Mutating an antibody Fv against a DUF493 domain-containing protein

The starting design is an antibody Fv that sits on a DUF493 domain-containing protein from a Deltaproteobacteria bacterium, with CDR-H2 against a helix and CDR-H3 across the strands. All structures and outcomes described here are computed predictions, and none has been measured.

Target sequence: MIDEGVRGFPCFYTFKVFGRRDDAFCERVRAVVAARAGAVALDSVRVRTSEHGKYLCISILTHLHSRDQMELIYGDLRAEQDVLLCL

Starting design: VH: EVQLVESGGGVVQPGGSLRLSCVASGFTVRESHMNWVRQAPGKGLEWVAFVIRNVGITYYAESVRGRFTISRDDSKNTVFLQMDSLRPEDTAIYYCAKSNVEFDDSGELVVDNHWGQGTLVTVSS VL: QSALTQPASVSGSPGQSITISCTGTSSVNLGNKGVSWYRQHPGEAPKAIIFDVSLRLSGISNRFSGSKFGNTASLTISGLQAEDEADYYCAAKLFVGDHLFGGGTKVTVL

A model of the two together, with the target as the first chain:
Amino acid sequence: MIDEGVRGFPCFYTFKVFGRRDDAFCERVRAVVAARAGAVALDSVRVRTSEHGKYLCISILTHLHSRDQMELIYGDLRAEQDVLLCL
Amino acid sequence: EVQLVESGGGVVQPGGSLRLSCVASGFTVRESHMNWVRQAPGKGLEWVAFVIRNVGITYYAESVRGRFTISRDDSKNTVFLQMDSLRPEDTAIYYCAKSNVEFDDSGELVVDNHWGQGTLVTVSS
Amino acid sequence: QSALTQPASVSGSPGQSITISCTGTSSVNLGNKGVSWYRQHPGEAPKAIIFDVSLRLSGISNRFSGSKFGNTASLTISGLQAEDEADYYCAAKLFVGDHLFGGGTKVTVL
């Protein structure tokens, strides 16, 4: 597992995205990442739900080729209304 | 105990520059999302700048974009705000703030928010 | 102008309940956005009290509650006390980055 600090590219990096539970939220977040990074395998996506099911944390393991790509993905995630926080 | 201490404020003429510092203790700056928020005298709060934990991607309010730069020095556990081309409307108390949201091991949402005491910047002739 | 509209002031007597509104403007529709609330006592830094509409931060009295309906979020303070006299700000987006603050509401305890 590559640490959260990125030392060089290409690398594997995990985006963590918080939002409220919504039937389509996980797929919406996956699609945002995939638009910049290409195919994101199903087993690269992990979902954690808060105790009462109100919140989701979505982790997406992504093969990044440049810092520009990372910045574009963060920008797109921050622009999503349903995203409460990007980690 | 989490503490944030801002410094570097002062009086400067329009067009001048200042560099603000925010020294943190009780947590690691690199591992936190860090913000600058300002408050003009007698006015409300305005977010200014933000740096994402670890990767260091930065964002700015439109009112300061191109003039202000947020940065951090992990070895000194410090966040900076470089302010260039200062205008009278930049006159404010500048606060450094830390925020984080995460699930703990039991699945409870943990929300963390701390502010420094602020440092005053006055831009006038 | 502020991205979010708050009344300039709200007052109440000790023991009463008051409500502070926070309404999206033409430039900001609250929609599904997280709304947070901050309290600032005179001469002090702001402090977050409510996260994502209704979640109180640690140490915040259950006299404080939040709600949202349509384009308006509300902070309610029940059992009003002298220490509640402060400025209150709503913010769209959460603690991390890109906060769009309301103009603030001064709460006066009569």
């Amino acid at each position: 597992m590559i640490d959260e600090g990125v030392r060089g590219f290409p690398c594997f990096y995990t985006f963590k995205v918080f939002g409220r539970r919504d039937d389509a939220f996980c797929e919406r977040v996956r699609a945002v990442v995939a638009a910049r990074a290409g195919a994101v395998a199903l087993d690269s996506v992990r979902v954690r739900t808060s105790e009462h099911g109100k919140y989701l944390c979505i982790s997406i393991l992504t093969h990044l080729h440049s810092r520009d790509q990372m910045e574009l993905i963060y920008g797109d995630l921050r622009a999503e209304q349903d995203v409460l926080l990007c980690l | 105990e989490v503490q944030l201490v801002e410094s570097g404020g002062g009086v400067v003429q329009p067009g001048g520059s200042l560099r603000l510092s925010c020294v943190a203790s009780g947590f690691t700056v690199r591992e936190s999302h860090m913000n600058w928020v300002r408050q003009a005298p007698g006015k409300g709060l305005e977010w200014v700048a933000f740096v994402i934990r670890n990767v260091g991607i930065t964002y700015y309010a439109e009112s300061v974009r191109g003039r202000f730069t947020i940065s951090r020095d992990d070895s000194k556990n410090t966040v900076f705000l470089q302010m260039d081309s200062l205008r009278p409307e930049d006159t404010a108390i500048y606060y450094c703030a830390k925020s984080n949201v995460e699930f703990d091991d039991s699945g409870e949402l943990v929300v963390d928010n701390h502010w420094g005491q602020g440092t005053l910047v006055t831009v006038s002739s | 102008q502020s991205a979010l509209t708050q009344p300039a002031s709200v007052s109440g007597s000790p023991g009463q309940s008051i409500t502070i509104s926070c309404t999206g403007t033409s430039s900001v529709n609250l929609g599904n956005k997280g709304v947070s609330w901050y309290r600032q006592h005179p001469g002090e830094a702001p402090k977050a009290i409510i996260f994502d509409v209704s979640l109180r931060l640690s140490g915040i009295s259950n006299r404080f509650s939040g709600s949202k309906f349509g384009n308006t979020a509300s902070l309610t303070i029940s059992g009003l006390q002298a220490e509640d006299e402060a400025d209150y700000y709503c913010a769209a987006k959460l603690f991390v980055g890109d906060h769009l603050f309301g103009g603030g509401t001064k709460v006066t305890v009569l």

Binder residues carry H: or L: for the heavy or light chain, and target residues have no prefix. Numbering is sequential along each chain and follows no antibody scheme.

Along the helix, H:I52, H:V55 and H:I57 cover a patch around M70 and Y74, while R78 meets H:Y59 and forms a salt bridge with L:D98. On the strands, H:V101, H:F103 and H:L109 surround F18, and H:H33 hydrogen-bonds to the C86 backbone. L:D52 pairs with R20. Each mutant is built on and compared with the best design so far, called the template.

H:I57V/H:L109N comes out far behind in the prediction. In the template, H:I57 rests on M70, E71 and Y74, and H:L109 on F18 and Y55. The mutant cannot be placed reliably, so its contacts are unknown. Shortening one hydrophobic side chain and making the other polar may weaken both patches.

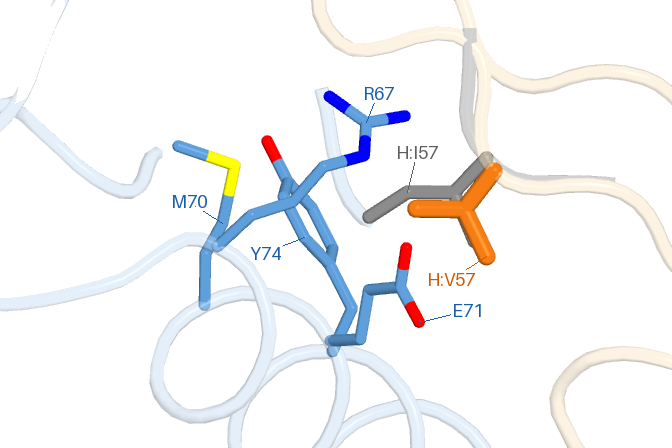
H:I57V laid onto the template's pose near R67, M70, E71 and Y74, with the old side chain gray, the new one orange and target residues blue. The close-ups each come from a single predicted structure, whose polar contacts are dashed; the text goes by what most predictions agree on, which may be fewer bonds.

With H:G56E, the design falls behind. Glutamate, like glycine, only grazes R67 and makes no salt bridge, while neighbouring H:V55 loses its backbone hydrogen bond to R67 and its contact with Y74. The loop may depend on a backbone shape that glycine adopts easily.

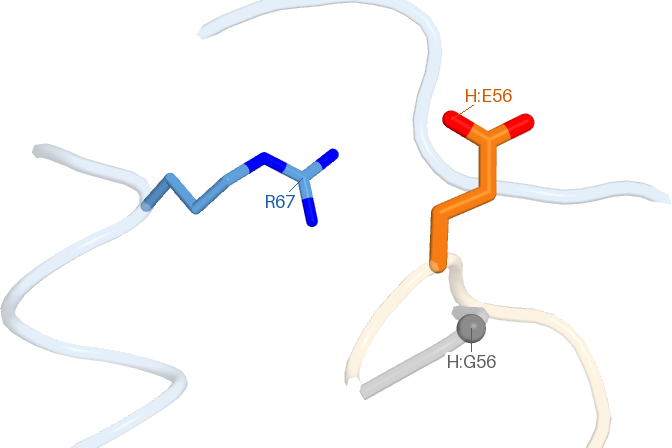
H:G56E beside R67.

H:V55W also trails the template. Valine lies against Y13, M70 and Y74; tryptophan keeps the first two and the backbone bond to R67, and reaches G5, R7 and F9 but leaves Y74. A wider reach toward the target's N-terminus seems a poor exchange for valine's compact fit.

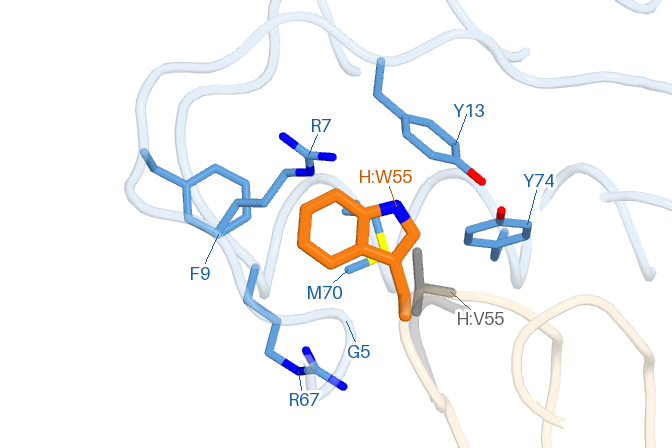
H:V55W among G5, R7, F9, Y13, R67, M70 and Y74.

The prediction puts H:I52M ahead, and it becomes the template. Both side chains lie on Y74. Elsewhere, L:F95 gains contact with R78 and H:V55 loses contact with Y74. Unbranched, flexible methionine may settle more comfortably against the aromatic ring, though the contacts alone do not show why it is preferred.

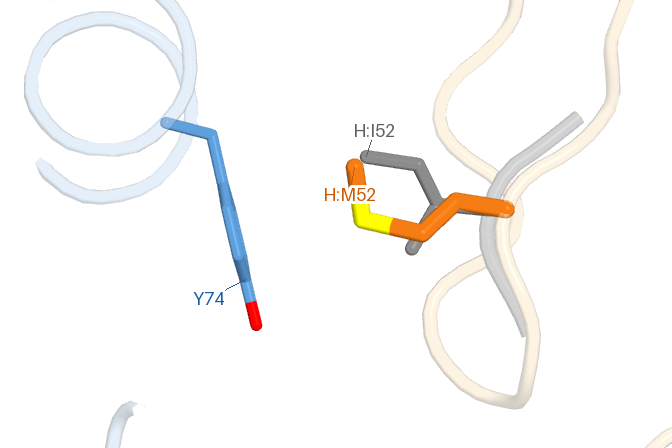
H:I52M beside Y74.

L:D98Y comes out behind. Aspartate's salt bridge to R78 disappears, and tyrosine finds no lasting partner. The binder shifts: H:M52 reaches Y13 and M70 and H:R53 bonds to the T14 backbone, but H:H33 loses its bond to C86 and H:V55 lets go of R67 and M70. The charge pair probably helps hold the Fv in position.

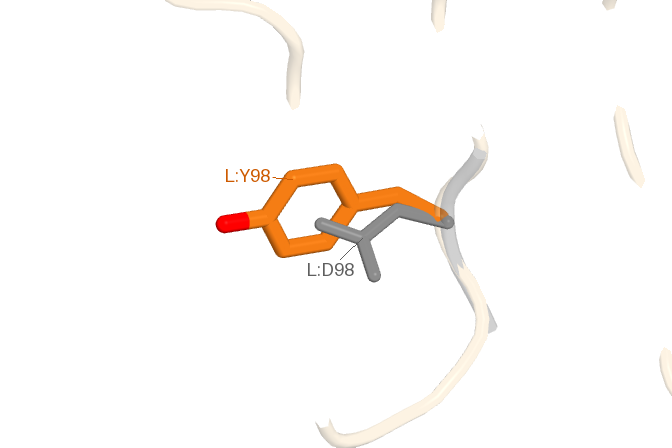
L:D98Y, with the old binder laid onto the new pose and no target residue near enough to draw.

H:N54R/H:V101L moves ahead, and both mutations are carried forward. H:N54 touched D3, whereas the arginine touches E4, on an acidic stretch that should suit a positive charge. Leucine keeps valine's partners, F18 and L85, and may fill the space between them better. H:F103 gains L56 and H:E108 moves away from the like-charged E51, although CDR-L3 gives up contacts with R78 and L85. Neither mutation can be credited alone.

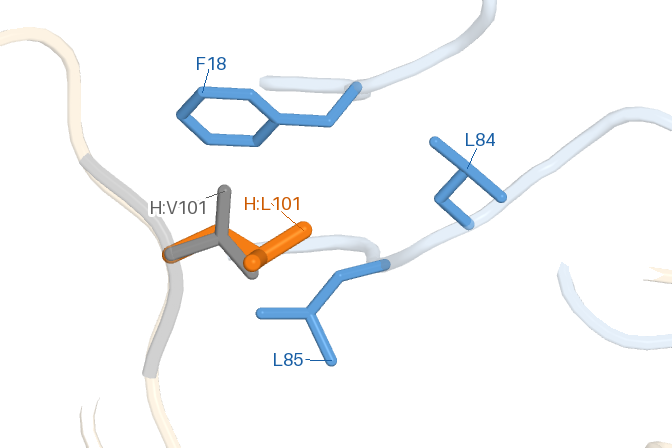
H:V101L with F18, L84 and L85.

H:E102K/L:S54D/L:F95K/L:G97A comes out ahead in the prediction, and all four enter the template. Where serine had no stable contact, L:D54 forms a salt bridge with K54. H:K102 and L:A97 only brush F18 and R78 respectively, as their predecessors did, and L:K95 loses phenylalanine's close contact with A79. The L:N32 backbone gains a hydrogen bond to Q81, while H:I57 leaves M70. The new charge pair is a plausible cause, but it is not tested separately.

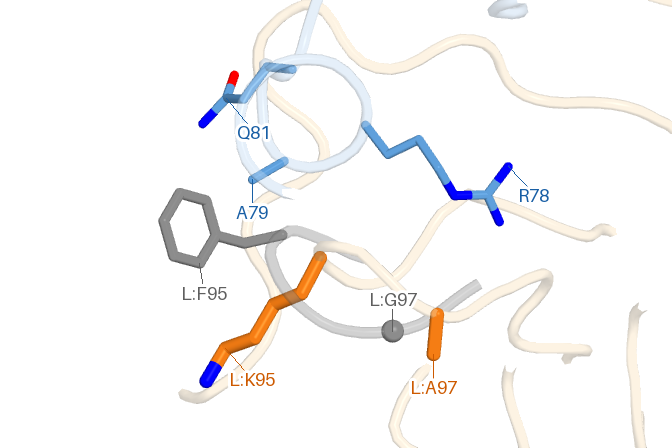
L:F95K/L:G97A near R78, A79 and Q81.

H:R53I/H:V55E/L:L30N/L:K95Y lands far behind. H:I53 still lies on L87, and H:E55 keeps valine's contacts while adding a salt bridge to R67 and a hydrogen bond to the V6 backbone. The two light-chain positions make little contact before or after, but L:N32 loses its bond to Q81. Holding a carboxylate against Y13 and M70, away from water, may cost more than its new bonds return, though any of the mutations could contribute.

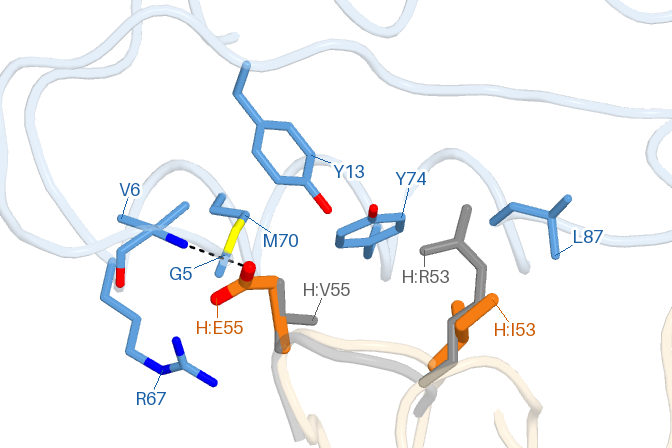
H:V55E/H:R53I with V6, Y13, R67, M70, Y74 and L87.

The prediction places H:R53Q/H:I57V/H:F103M/L:V96Y behind. Glutamine preserves the L87 contact, but the shorter H:V57 scarcely reaches E71 and Y74. H:M103 retains much of phenylalanine's site and adds a backbone bond to R48, yet loses T49 and S50. L:Y96 abandons valine's contacts with G75 and A79 and its backbone bond to R78, and H:G107 loses its bond to E51. The likely cost is looser packing on both helix and strands.

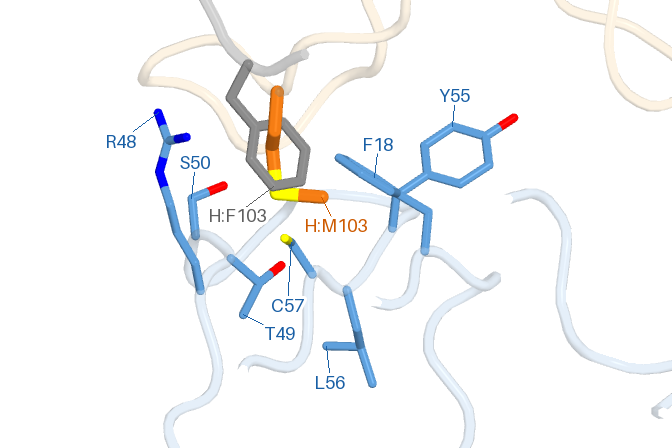
H:F103M among F18, R48, T49, S50, Y55, L56 and C57.

H:R53S/L:N32R comes out about level, so the template stays. Serine largely gives up arginine's contact with L87. L:R32 keeps the backbone bonds to R20 and Q81 and adds a salt bridge to D82, but also approaches the positively charged R28. These effects may cancel, or each may be small.

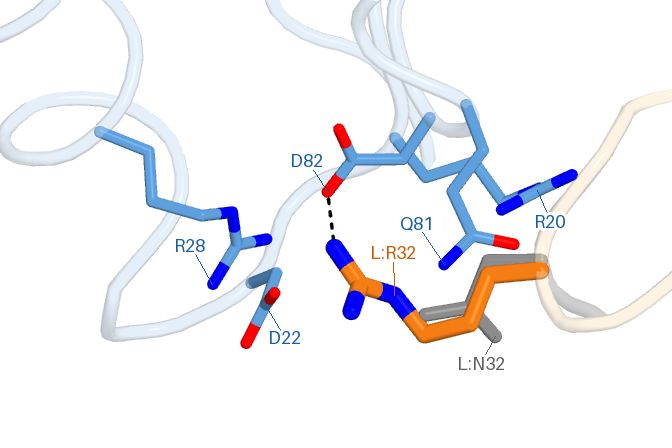
L:N32R near R20, D22, R28, Q81 and D82.

H:M52I/H:V55T/H:L101V/H:K102E, which reverses three adopted mutations, falls far behind. H:I52 still meets Y74, H:V101 still meets F18 and L85, and threonine keeps valine's contacts and adds Y74. H:E102 loses a marginal touch on F18. Elsewhere, H:D74 nears the like-charged D3, L:N32 loses its bond to Q81, and L:D52 sits less closely on R20. With partners at the mutated sites so similar, the quality of fit may be what differs.

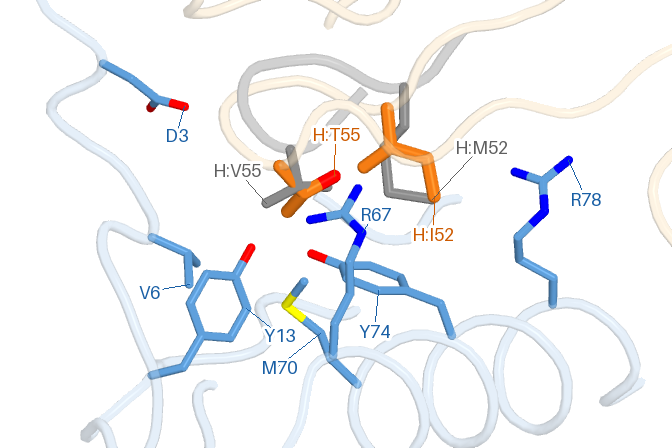
H:V55T/H:M52I with Y13, R67, M70, Y74 and R78.

H:F50E/H:G56W/H:L109F/L:F51M trails by a wide margin. H:E50 replaces ring packing against R78 with a salt bridge, H:W56 reaches M1 and makes backbone bonds to D3 and R67, and H:F109 adds L84 to leucine's F18 and Y55. However, L:M51 loses L84, H:F103 loses Y55, and H:V55 loses its bond to R67. L:K93 gives up its bond to the R78 backbone and lies near that residue's positive charge. The larger rings may be displacing well-placed neighbours.

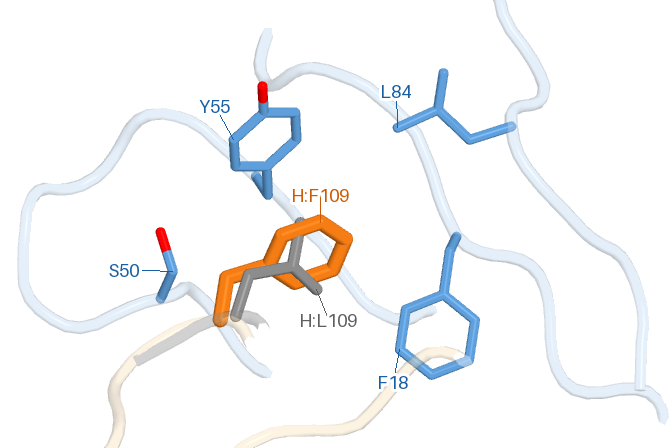
H:L109F with F18, S50, Y55 and L84.

For H:R53N/H:Y59N/H:E108L/L:G34S, the predicted result is again far behind. The two asparagines hardly reach L87 and R78, on which the longer originals rested. H:L108 lies against E51, removing a like-charge pairing present again in this template. L:S34 keeps only a faint touch on L84, and the backbone bonds from L:N32 to R20 and Q81 and from L:V96 to R78 vanish. These losses appear to outweigh any relief of repulsion.

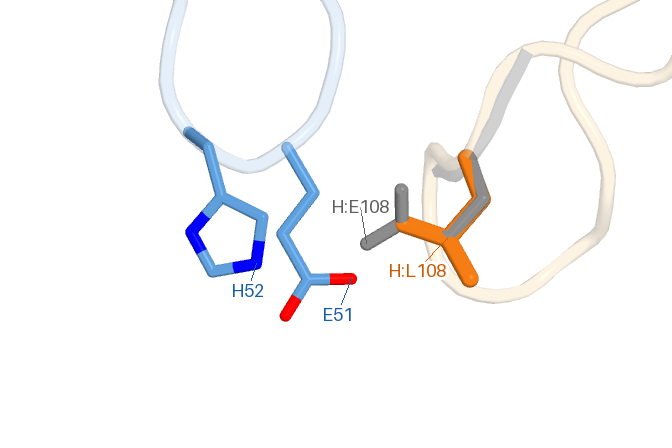
H:E108L beside E51 and H52.

H:G56D/L:L55R comes out behind. Aspartate remains at the fringe of R67, arginine lies on Y55 as leucine did, H:I57 regains M70 and L:N32 bonds to D82. The contacts do not explain the result, although it agrees with the earlier setbacks on replacing H:G56.

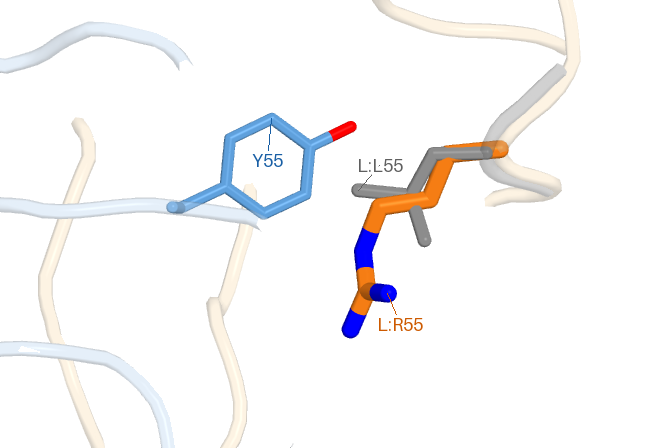
L:L55R beside Y55.

H:R30Y/H:F50N roughly ties with the template and is not adopted. Tyrosine exchanges arginine's salt bridge and other contacts with E4 for a hydrogen bond to the G5 backbone. Asparagine hydrogen-bonds to R78 where phenylalanine leaned on it, while H:H33 loses L87 and H:F103 loses T49. Both positions may accept different chemistry, unless a gain at one masks a loss at the other.

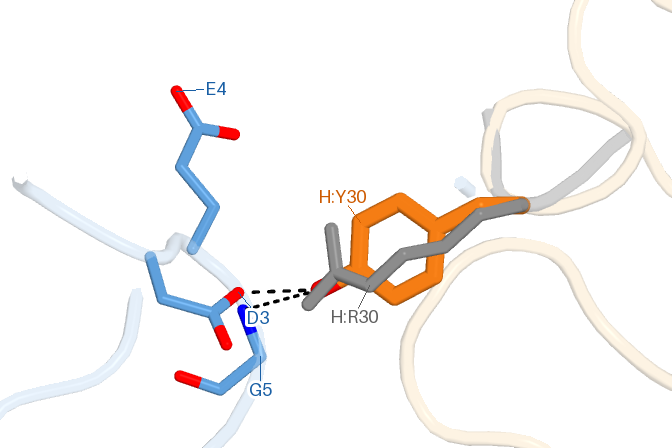
H:R30Y near D3, E4 and G5.

The best design overall carries H:I52M/H:N54R/H:V101L/H:E102K/L:S54D/L:F95K/L:G97A. It comes out far ahead of the starting design in the prediction, with a confidently modelled interface.

Final design: VH: EVQLVESGGGVVQPGGSLRLSCVASGFTVRESHMNWVRQAPGKGLEWVAFVMRRVGITYYAESVRGRFTISRDDSKNTVFLQMDSLRPEDTAIYYCAKSNLKFDDSGELVVDNHWGQGTLVTVSS VL: QSALTQPASVSGSPGQSITISCTGTSSVNLGNKGVSWYRQHPGEAPKAIIFDVDLRLSGISNRFSGSKFGNTASLTISGLQAEDEADYYCAAKLKVADHLFGGGTKVTVL

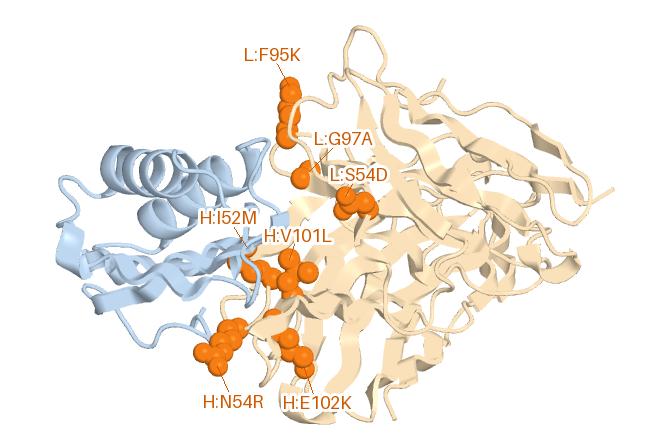
The whole final complex, with the target pale blue, the binder pale orange and side chains that differ from the start as orange spheres.

Against this target, the predictions favor closely fitted hydrophobic side chains on two patches. On the strands around F18, Y55 and L85, the favored set is an aromatic H:F103 with leucines at H:101 and H:109. On and beside the helix, it is methionine at H:52 against Y74, compact valines at H:55 and L:96, isoleucine at H:57, and the ring of H:Y59 against R78. Polar contacts surround these patches: acidic L:D52 and L:D54 face R20 and K54, and H:H33, H:G107, L:N32 and L:K93 make hydrogen bonds involving backbone atoms. H:30, H:50, H:53 and the side chain at L:32 appear to tolerate some substitutions.

Single mutations support methionine at H:52 and argue against tryptophan at H:55, glutamate in place of H:G56, and tyrosine in place of L:D98. Less directly, the combined mutants argue for keeping that glycine and against making the hydrophobic contacts shorter or more polar. The predictions do not favor extra reach or a new salt bridge when established packing and backbone hydrogen bonds are lost along the way.